The target was a carrier domain-containing protein from Rhodospirillales.

Target sequence: MNYEAVLAVVKEEMFDILDLPANTPFNPTDRFDEYGAISIDIVTIVSCCMRRLRVRVTRDALMEAGSIGELAEIFCAAQE

Starting nanobody, numbered sequentially along the chain: QVQLQESGGGLVQPGGSLRLSCAASGDIDLILSVGWYRQAPGHQRELVAVKYPNLEAEYTESVKGRFTISRDNARKMVYLQMNSLKPEDTAVYYCNADRLFLRGGGIGISSYWGQGTQVTVSS

Co-folded model of the target and the binder:
Amino acid sequence: MNYEAVLAVVKEEMFDILDLPANTPFNPTDRFDEYGAISIDIVTIVSCCMRRLRVRVTRDALMEAGSIGELAEIFCAAQE
Amino acid sequence: QVQLQESGGGLVQPGGSLRLSCAASGDIDLILSVGWYRQAPGHQRELVAVKYPNLEAEYTESVKGRFTISRDNARKMVYLQMNSLKPEDTAVYYCNADRLFLRGGGIGISSYWGQGTQVTVSS
Repeated sequence: MNYEAVLAVVKEEMFDILDLPANTPFNPTDRFDEYGAISIDIVTIVSCCMRRLRVRVTRDALMEAGSIGELAEIFCAAQE
Repeated sequence: QVQLQESGGGLVQPGGSLRLSCAASGDIDLILSVGWYRQAPGHQRELVAVKYPNLEAEYTESVKGRFTISRDNARKMVYLQMNSLKPEDTAVYYCNADRLFLRGGGIGISSYWGQGTQVTVSS
């Protein structure tokens, strides 16, 4: 999947897990906490994304994610 | 904080079985992954098995089909069932957990380790 498709998956999982209205403004450069996410939400988002995308990411790679878009980049790179 | 305590190691003959247990306490709800590592004398610590939520467990090649990792969230336990043990499986086995936390809007990971339990496979 390309970056835009991966980003769409991450956005969908985030909106679903955080119960965000569909019309919520979304910017890939936003941080997780700007949408009200707390640590358990991030665990759920990451694990659901790994399952849906059929990828695994290293702890070192995850620590590089400062934004929603950066997380999508990490998942995109984890695809062969 | 997460605390991990292993048990179940011992001396076993080739072809035998052991079940390692790892009791977890603390902030266990934030655990992203659990795993088992081992270290033989003169060798680097190596991955044996790792389990992420909702994914198939992964194993190092030399233990596939013989070892099974499992997690019981209700009991806060992680297990490693070791079957068809070989002398090359002799090592100290360590329980590992990676805890995820939110750090300034980004992702942080802390790794936790138990003290280790000795497994010896010998005639």

Every structure and outcome here came from a prediction model, and no binding was measured.

## Variant 1: position 98

We began in the binder's CDR3 with Asp98 to Asn, and computed binding went down. The aspartate had rested against the target's Arg59 and formed a salt bridge with it. With the neutral amide, the model could not place the binder reliably. Losing the charge pair was a plausible cause, at least in this starting design, which remained the current lead.

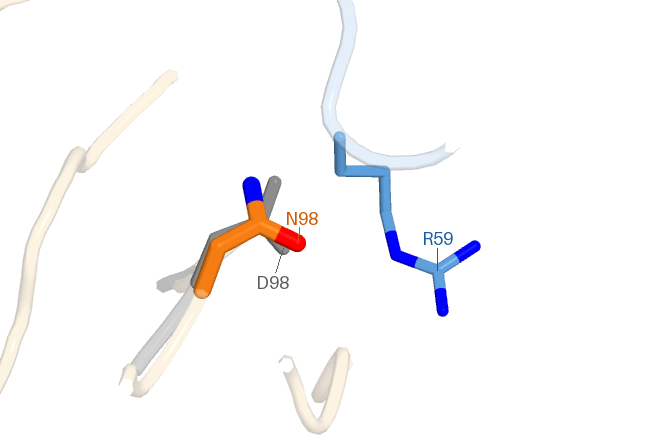
Asp98 to Asn beside target Arg59, with the old side chain in gray, the new one in orange and the target in blue. Dashes in these pictures mark polar contacts in a single prediction; the text counts only contacts that most of the models share.

## Variant 2: position 107

Further along CDR3 came Ile107 to Glu. The modelled interaction got much weaker. Isoleucine had nestled among target Phe32, Ile42 and Leu62, with a backbone hydrogen bond to Ala65. The variant gave no trustworthy pose to inspect, but a carboxylate was probably costly to bury among such greasy neighbours.

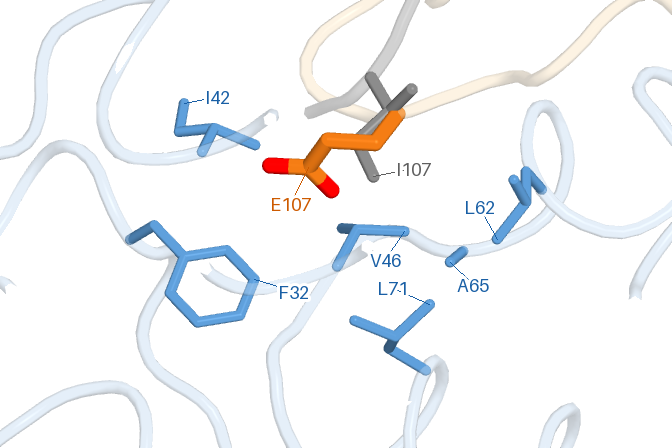
Ile107 to Glu among target Phe32, Ile42, Leu62 and Ala65.

## Variant 3: position 30

With Leu30 to Phe, in CDR1, the nanobody was predicted to bind more weakly. Leucine had lain against target Ser39 and Ile40, and after the edit the binding geometry was uncertain. Both side chains were hydrophobic, so the difficulty may have been the size and rigidity of the ring.

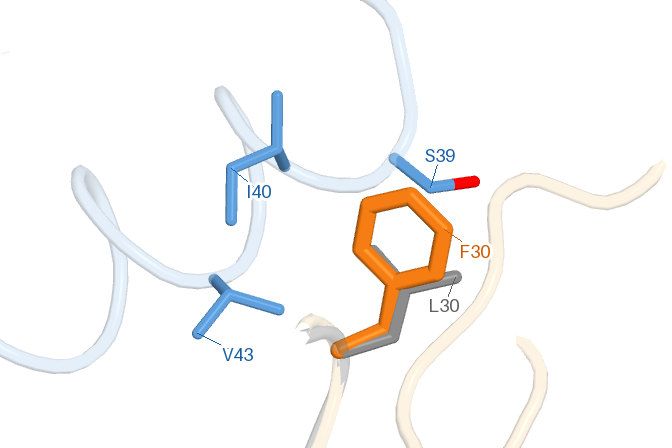
Leu30 to Phe near target Ser39, Ile40 and Val43.

## Variant 4: position 111

Ser111 to Thr, in CDR3, left computed binding about where it was. Threonine kept a hydroxyl group and, like serine, hydrogen-bonded to target Arg59, although binder Asp98 lost its packing against that arginine. The extra methyl group seemed tolerable, but the edit was not kept.

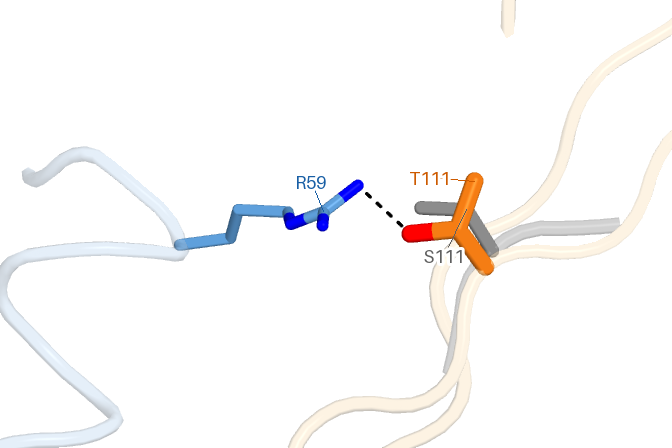
Ser111 to Thr next to target Arg59.

## Variant 5: position 109

Next was Ile109 to Gly, also in CDR3, and computed binding went up sharply. Isoleucine had leaned on target Arg59 and Met63, which glycine hardly reached. So how could removing a side chain help?

The surrounding contacts offered a clue. Binder Leu100 moved from target Ile42 and Val43 to Val46 and Leu62, and binder Leu30 picked up Val43, while binder Pro53 let go of target Ser47. Less bulk, or a more flexible backbone, may have let the loop settle better against the target's helices. This variant became the current lead.

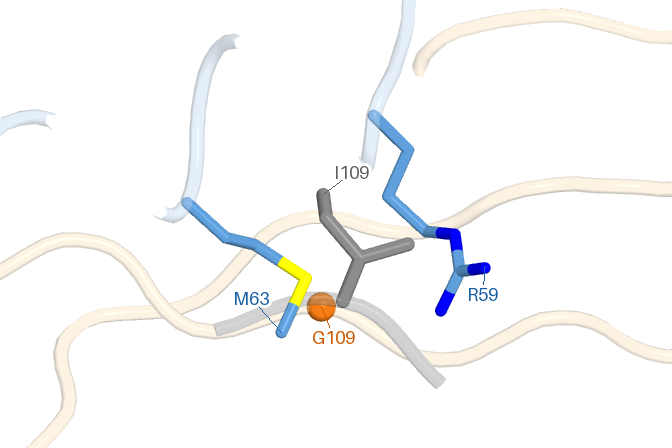
Ile109 to Gly with target Arg59 and Met63.

## Variant 6: position 30

On that new background, Leu30 to Lys made the modelled interaction weaker. Leucine had been touching target Ser39, Ile40 and Val43, whereas lysine retained only Ser39. Both hydrophobic partners were gone. Taken with the phenylalanine result, this suggested that the spot suited a medium-sized aliphatic side chain.

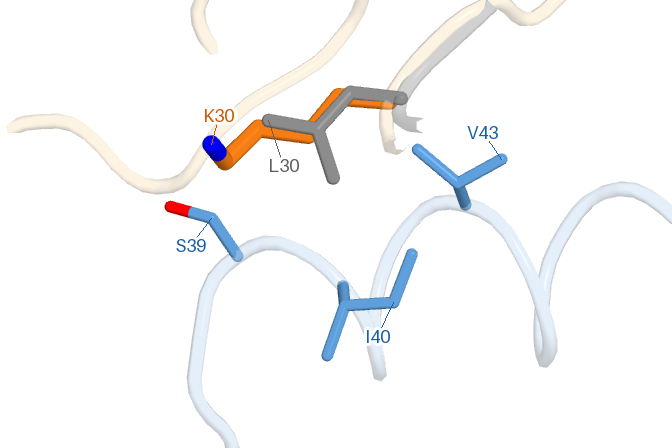
Leu30 to Lys facing target Ser39, Ile40 and Val43.

## Variant 7: positions 31 and 58

Two edits arrived together, Ile31 to Leu in CDR1 and Glu58 to Leu in CDR2, and predicted binding hardly moved. Residue 31 only grazed target Val43 in either form. Leu58 still lay against target Arg56 but could not make glutamate's salt bridge. Meanwhile, binder Leu32 gained contact with target Arg59 and Leu62. Gains and losses may have cancelled, and neither edit was carried forward.

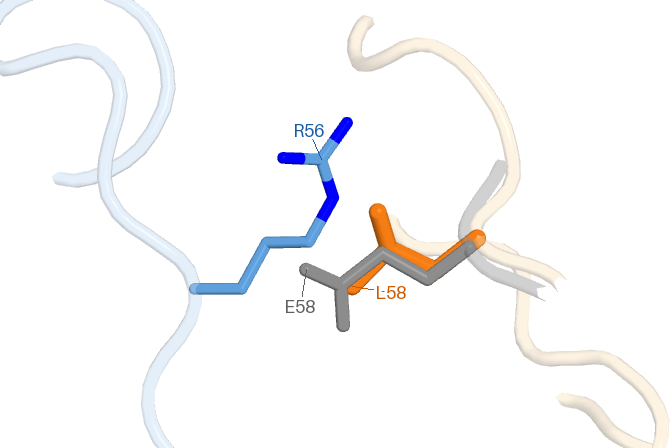
Glu58 to Leu beside target Arg56.

## Variant 8: positions 98 and 106

This variant combined Asp98 to Glu with Gly106 to Arg, both in CDR3, and was predicted to bind more tightly. Glutamate preserved the packing and salt bridge with target Arg59 on a longer arm. Gly106 had skimmed target Arg31 and Ala65, and arginine brushed just as lightly along Met63 through Gly66. Elsewhere, binder Leu32 gained target Arg59, and binder Leu102 gained target Ala37.

The benefit may have come from a small resettling of the interface, but we could not assign it to either edit. Both entered the current lead.

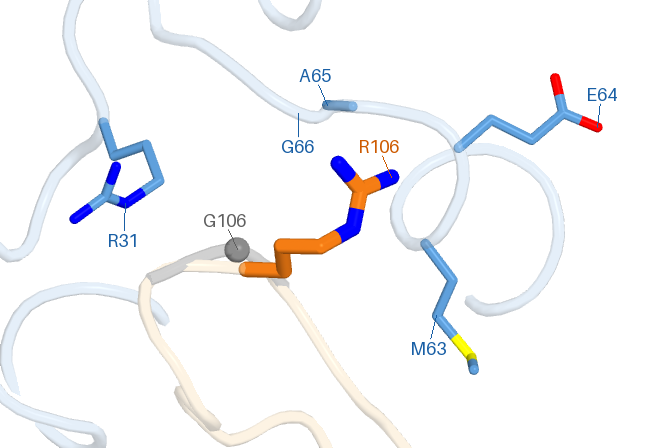
Gly106 to Arg with target Arg31, Met63, Glu64, Ala65 and Gly66.

## Variant 9: positions 106 and 111

Then came Arg106 to Leu with Ser111 to Tyr. Computed binding went down steeply. Locally, things looked snugger: Leu106 met target Arg31 and Gly66, and Tyr111 pressed on Arg59, which serine now scarcely touched.

But binder Glu98 traded its salt bridge with Arg59 for a hydrogen bond to that residue's backbone. Binder Leu32 also lost Arg59, and binder Tyr52 lost its hydrogen bond to the backbone of target Val57. Disruption around the arginine seemed to outweigh the new contacts, though this pair alone could not tell us which edit was responsible.

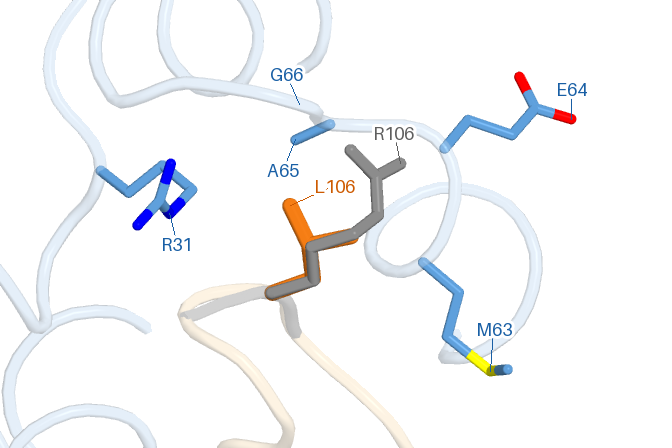
Arg106 to Leu near target Arg31 and the stretch from Met63 to Gly66.

## Variant 10: position 101

After Phe101 to Tyr, in CDR3, the modelled interaction was about as strong as before. Either ring made only glancing contact with target Ser39, so the added hydroxyl apparently had little to do. A salt bridge appeared between binder Arg106 and target Glu64 without evident benefit, and the current lead stood.

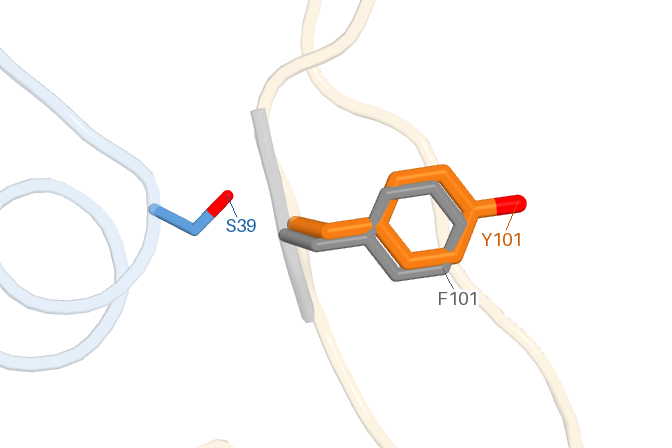
Phe101 to Tyr by target Ser39.

## Variant 11: position 29

Asp29 to Asn, in CDR1, made no real difference to computed binding. Both residues sat at the fringe of target Ile40, and the bridge from binder Arg106 to target Glu64 appeared again. Unlike Asp98 in the starting design, this aspartate had no salt bridge with the target to lose, which may explain the tolerance. The edit was set aside.

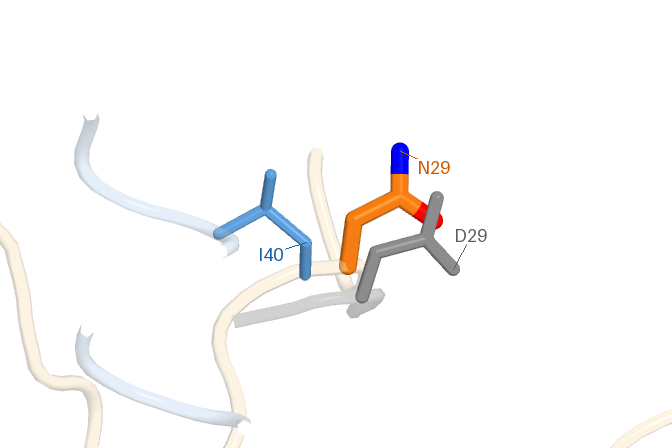
Asp29 to Asn near target Ile40.

## Variant 12: positions 57 and 98

Here we had Ala57 to Trp in CDR2 and Glu98 to Trp in CDR3. The nanobody was predicted to bind far more weakly. Alanine had just reached target Arg56, while Trp57 found no lasting partner. Trp98 lay against target Arg59 and Leu62 but gave up the salt bridge, and binder Leu32 shifted from Arg59 to target Val46, Ser47 and Met50. Added bulk and lost charge were both plausible causes, and the two edits could not be separated.

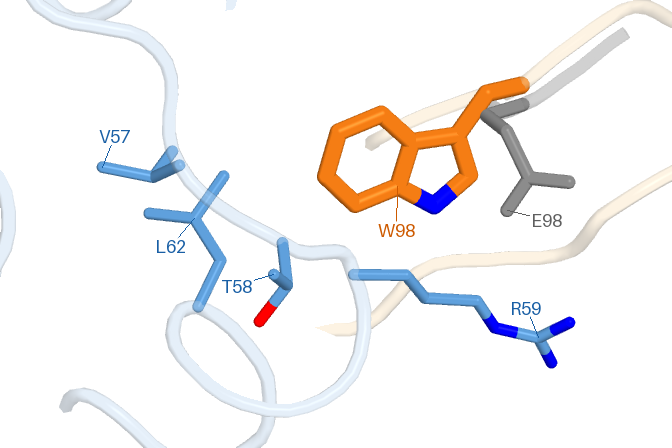
Glu98 to Trp with target Val57, Thr58, Arg59 and Leu62.

## Variant 13: positions 98 and 100

Pairing Glu98 to Asn with Leu100 to Ile left the modelled interaction essentially unchanged. Asn98 stayed against target Arg59, with a hydrogen bond replacing the salt bridge. Ile100 kept leucine's contacts with target Val46, Arg59 and Leu62, and added Val43.

Remember that Asn98 had lowered computed binding in the starting design. Here the charge was dispensable, perhaps because Ile100 compensated or because the remodelled loop was more forgiving. The current lead kept Glu98 and Leu100.

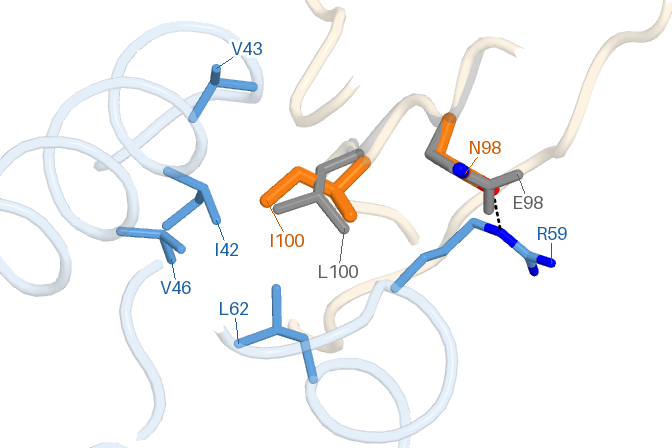
Leu100 to Ile and Glu98 to Asn with target Ile42, Val43, Val46, Arg59 and Leu62.

## Variant 14: position 104

With Gly104 to Tyr, in CDR3, computed binding held steady. Glycine and tyrosine alike had only fleeting contact with target Arg31. The ring presumably had room because it lay outside the packed interface, and it was not retained.

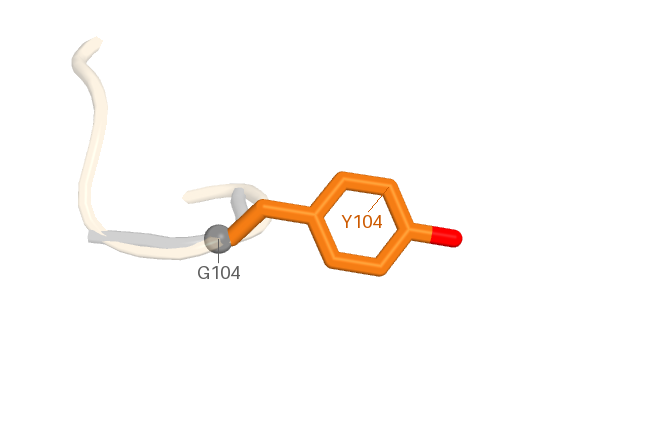
Gly104 to Tyr, with no target residue near enough to be drawn.

## Variant 15: position 55

Over in CDR2, Leu55 to Trp weakened the modelled interaction. Leucine had sat against target Met50 and Arg56, whereas tryptophan contacted target Arg51, Arg54 and Val55. Its neighbours suffered too: binder Asn54 lost Arg51, and binder Glu56 lost its backbone hydrogen bond to Arg56. The large indole probably pushed this loop out of its close fit.

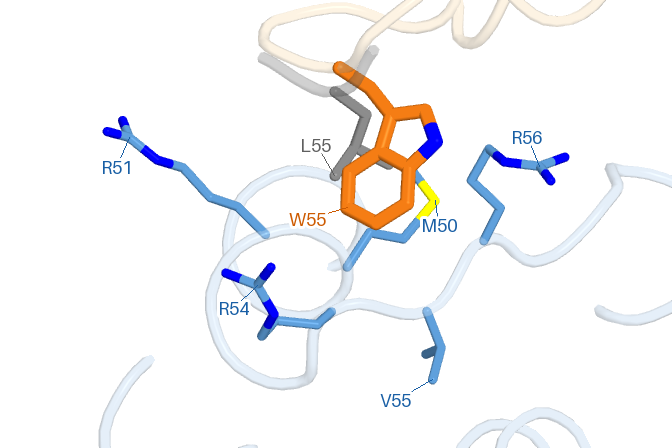
Leu55 to Trp among target Met50, Arg51, Arg54, Val55 and Arg56.

## Variant 16: position 111

Ser111 to Tyr now came on its own, and computed binding went down a long way. Where serine had only brushed target Arg59, tyrosine pressed against both Arg59 and Asp60. Despite some new hydrogen bonds, the binder suffered the same losses as in variant 9: the Glu98 salt bridge, the Leu32 contact with Arg59, and the Tyr52 hydrogen bond to target Val57. Tyrosine alone was therefore enough to do the damage, probably by crowding the arginine.

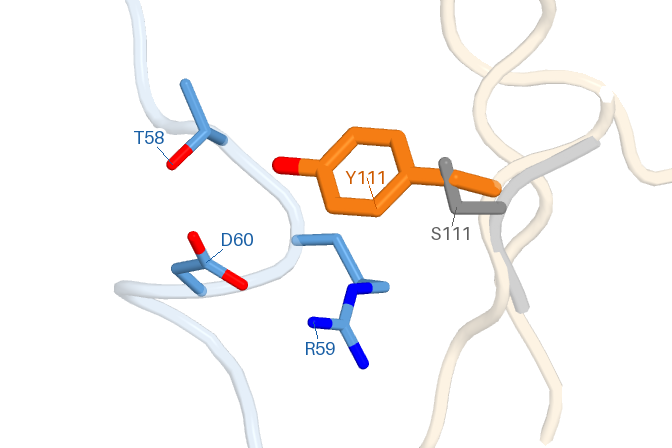
Ser111 to Tyr beside target Thr58, Arg59 and Asp60.

## Variant 17: positions 32 and 110

A variant carrying Leu32 to Ile in CDR1 and Ser110 to Tyr in CDR3 was predicted to bind about as tightly as the current lead. Residue 32 exchanged target Arg59 and Leu62 for Val43, possibly an even trade. Residue 110 stayed at the margin of Arg59, which may be why a tyrosine was tolerated here, unlike next door at 111. Neither edit was adopted.

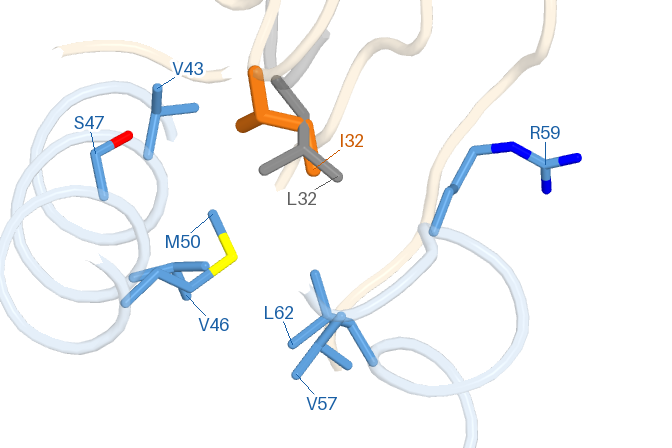
Leu32 to Ile amid target residues including Val43, Val46, Arg59 and Leu62.

## Variant 18: position 54

With Asn54 to Leu, in CDR2, the modelled interaction got stronger. Asparagine had rested only on target Arg51. Leucine kept that contact and extended it to Ser47 and Cys48 on the same helix. A nonpolar side chain of similar size probably covered this surface better, with no amide to strip of water. The edit joined the current lead.

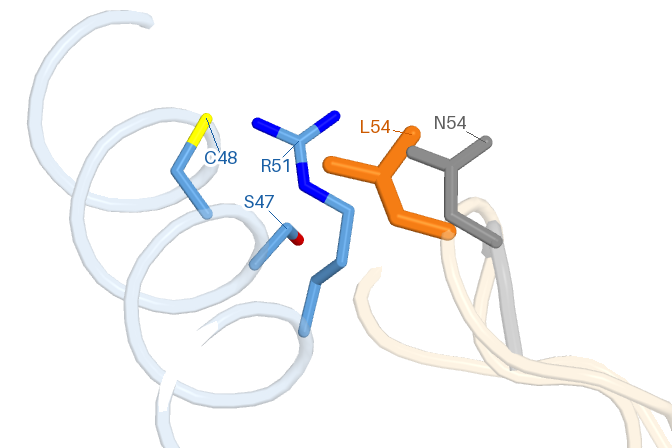
Asn54 to Leu against target Ser47, Cys48 and Arg51.

## Variant 19: position 99

Arg99 to Leu, in CDR3, brought no appreciable change in computed binding. Neither side chain did more than graze target Arg59. Elsewhere, binder Leu102 gained target Phe32 and binder Arg106 bonded to target Glu64, while binder Leu32 and Ile107 lost target Leu62 and Met63, respectively. These shifts may have balanced out, and arginine stayed.

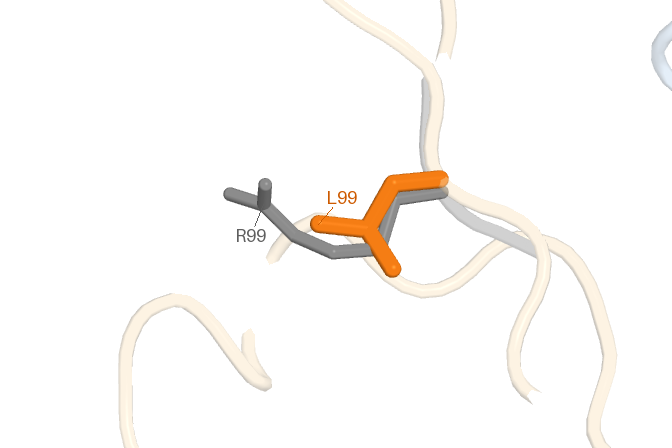
Arg99 to Leu, with no target residue close enough to appear.

## What the target favored

The best design overall was variant 18, which carried Asn54 to Leu, Asp98 to Glu, Gly106 to Arg and Ile109 to Gly. It was predicted to bind far more tightly than the starting nanobody, and its interface was modelled with confidence.

Final sequence: QVQLQESGGGLVQPGGSLRLSCAASGDIDLILSVGWYRQAPGHQRELVAVKYPLLEAEYTESVKGRFTISRDNARKMVYLQMNSLKPEDTAVYYCNAERLFLRGGRIGGSSYWGQGTQVTVSS

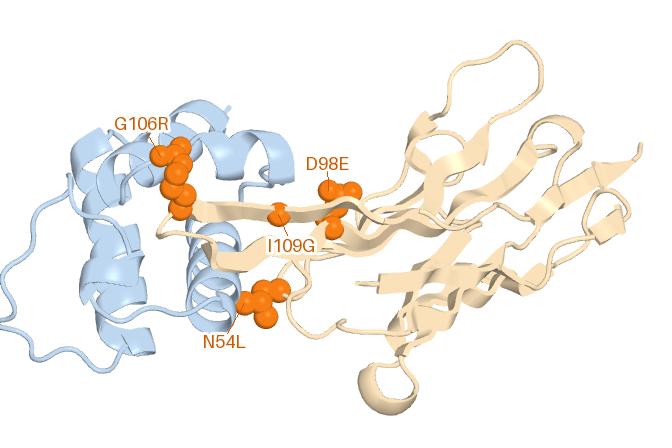
The final complex, with the target in pale blue, the binder in pale orange and the side chains that differ from the start as orange spheres.

So what should you take away? The predictions favored medium-sized aliphatic side chains against the target's helices. Binder Leu30 covered target Ile40 and Val43, while binder Leu54 and Leu55 lay along the stretch from Ser47 to Arg56. In CDR3, Leu100 met target Val46 and Leu62, and binder Leu102 and Ile107 shared target Ile42, although Leu102 was never varied.

They also favored polar partners around two target arginines. Arg56 was held by the backbone of binder Glu56 and by binder Glu58, with binder Tyr52 bonding to the neighbouring backbone. Arg59 paired with binder Glu98. Each salt bridge could be lost alongside another edit at no clear cost, so neither appeared essential. Room near Arg59 seemed to matter more, with glycine preferred at binder position 109 and a small hydroxyl side chain at 111.

The things to avoid, by these predictions, were charge at the binder's hydrophobic contacts, as with Lys30 and Glu107, and large rings at 30, 55 and 111, or at 57 and 98 together. Edits at the fringe positions 29, 99, 101 and 104 offered little either way.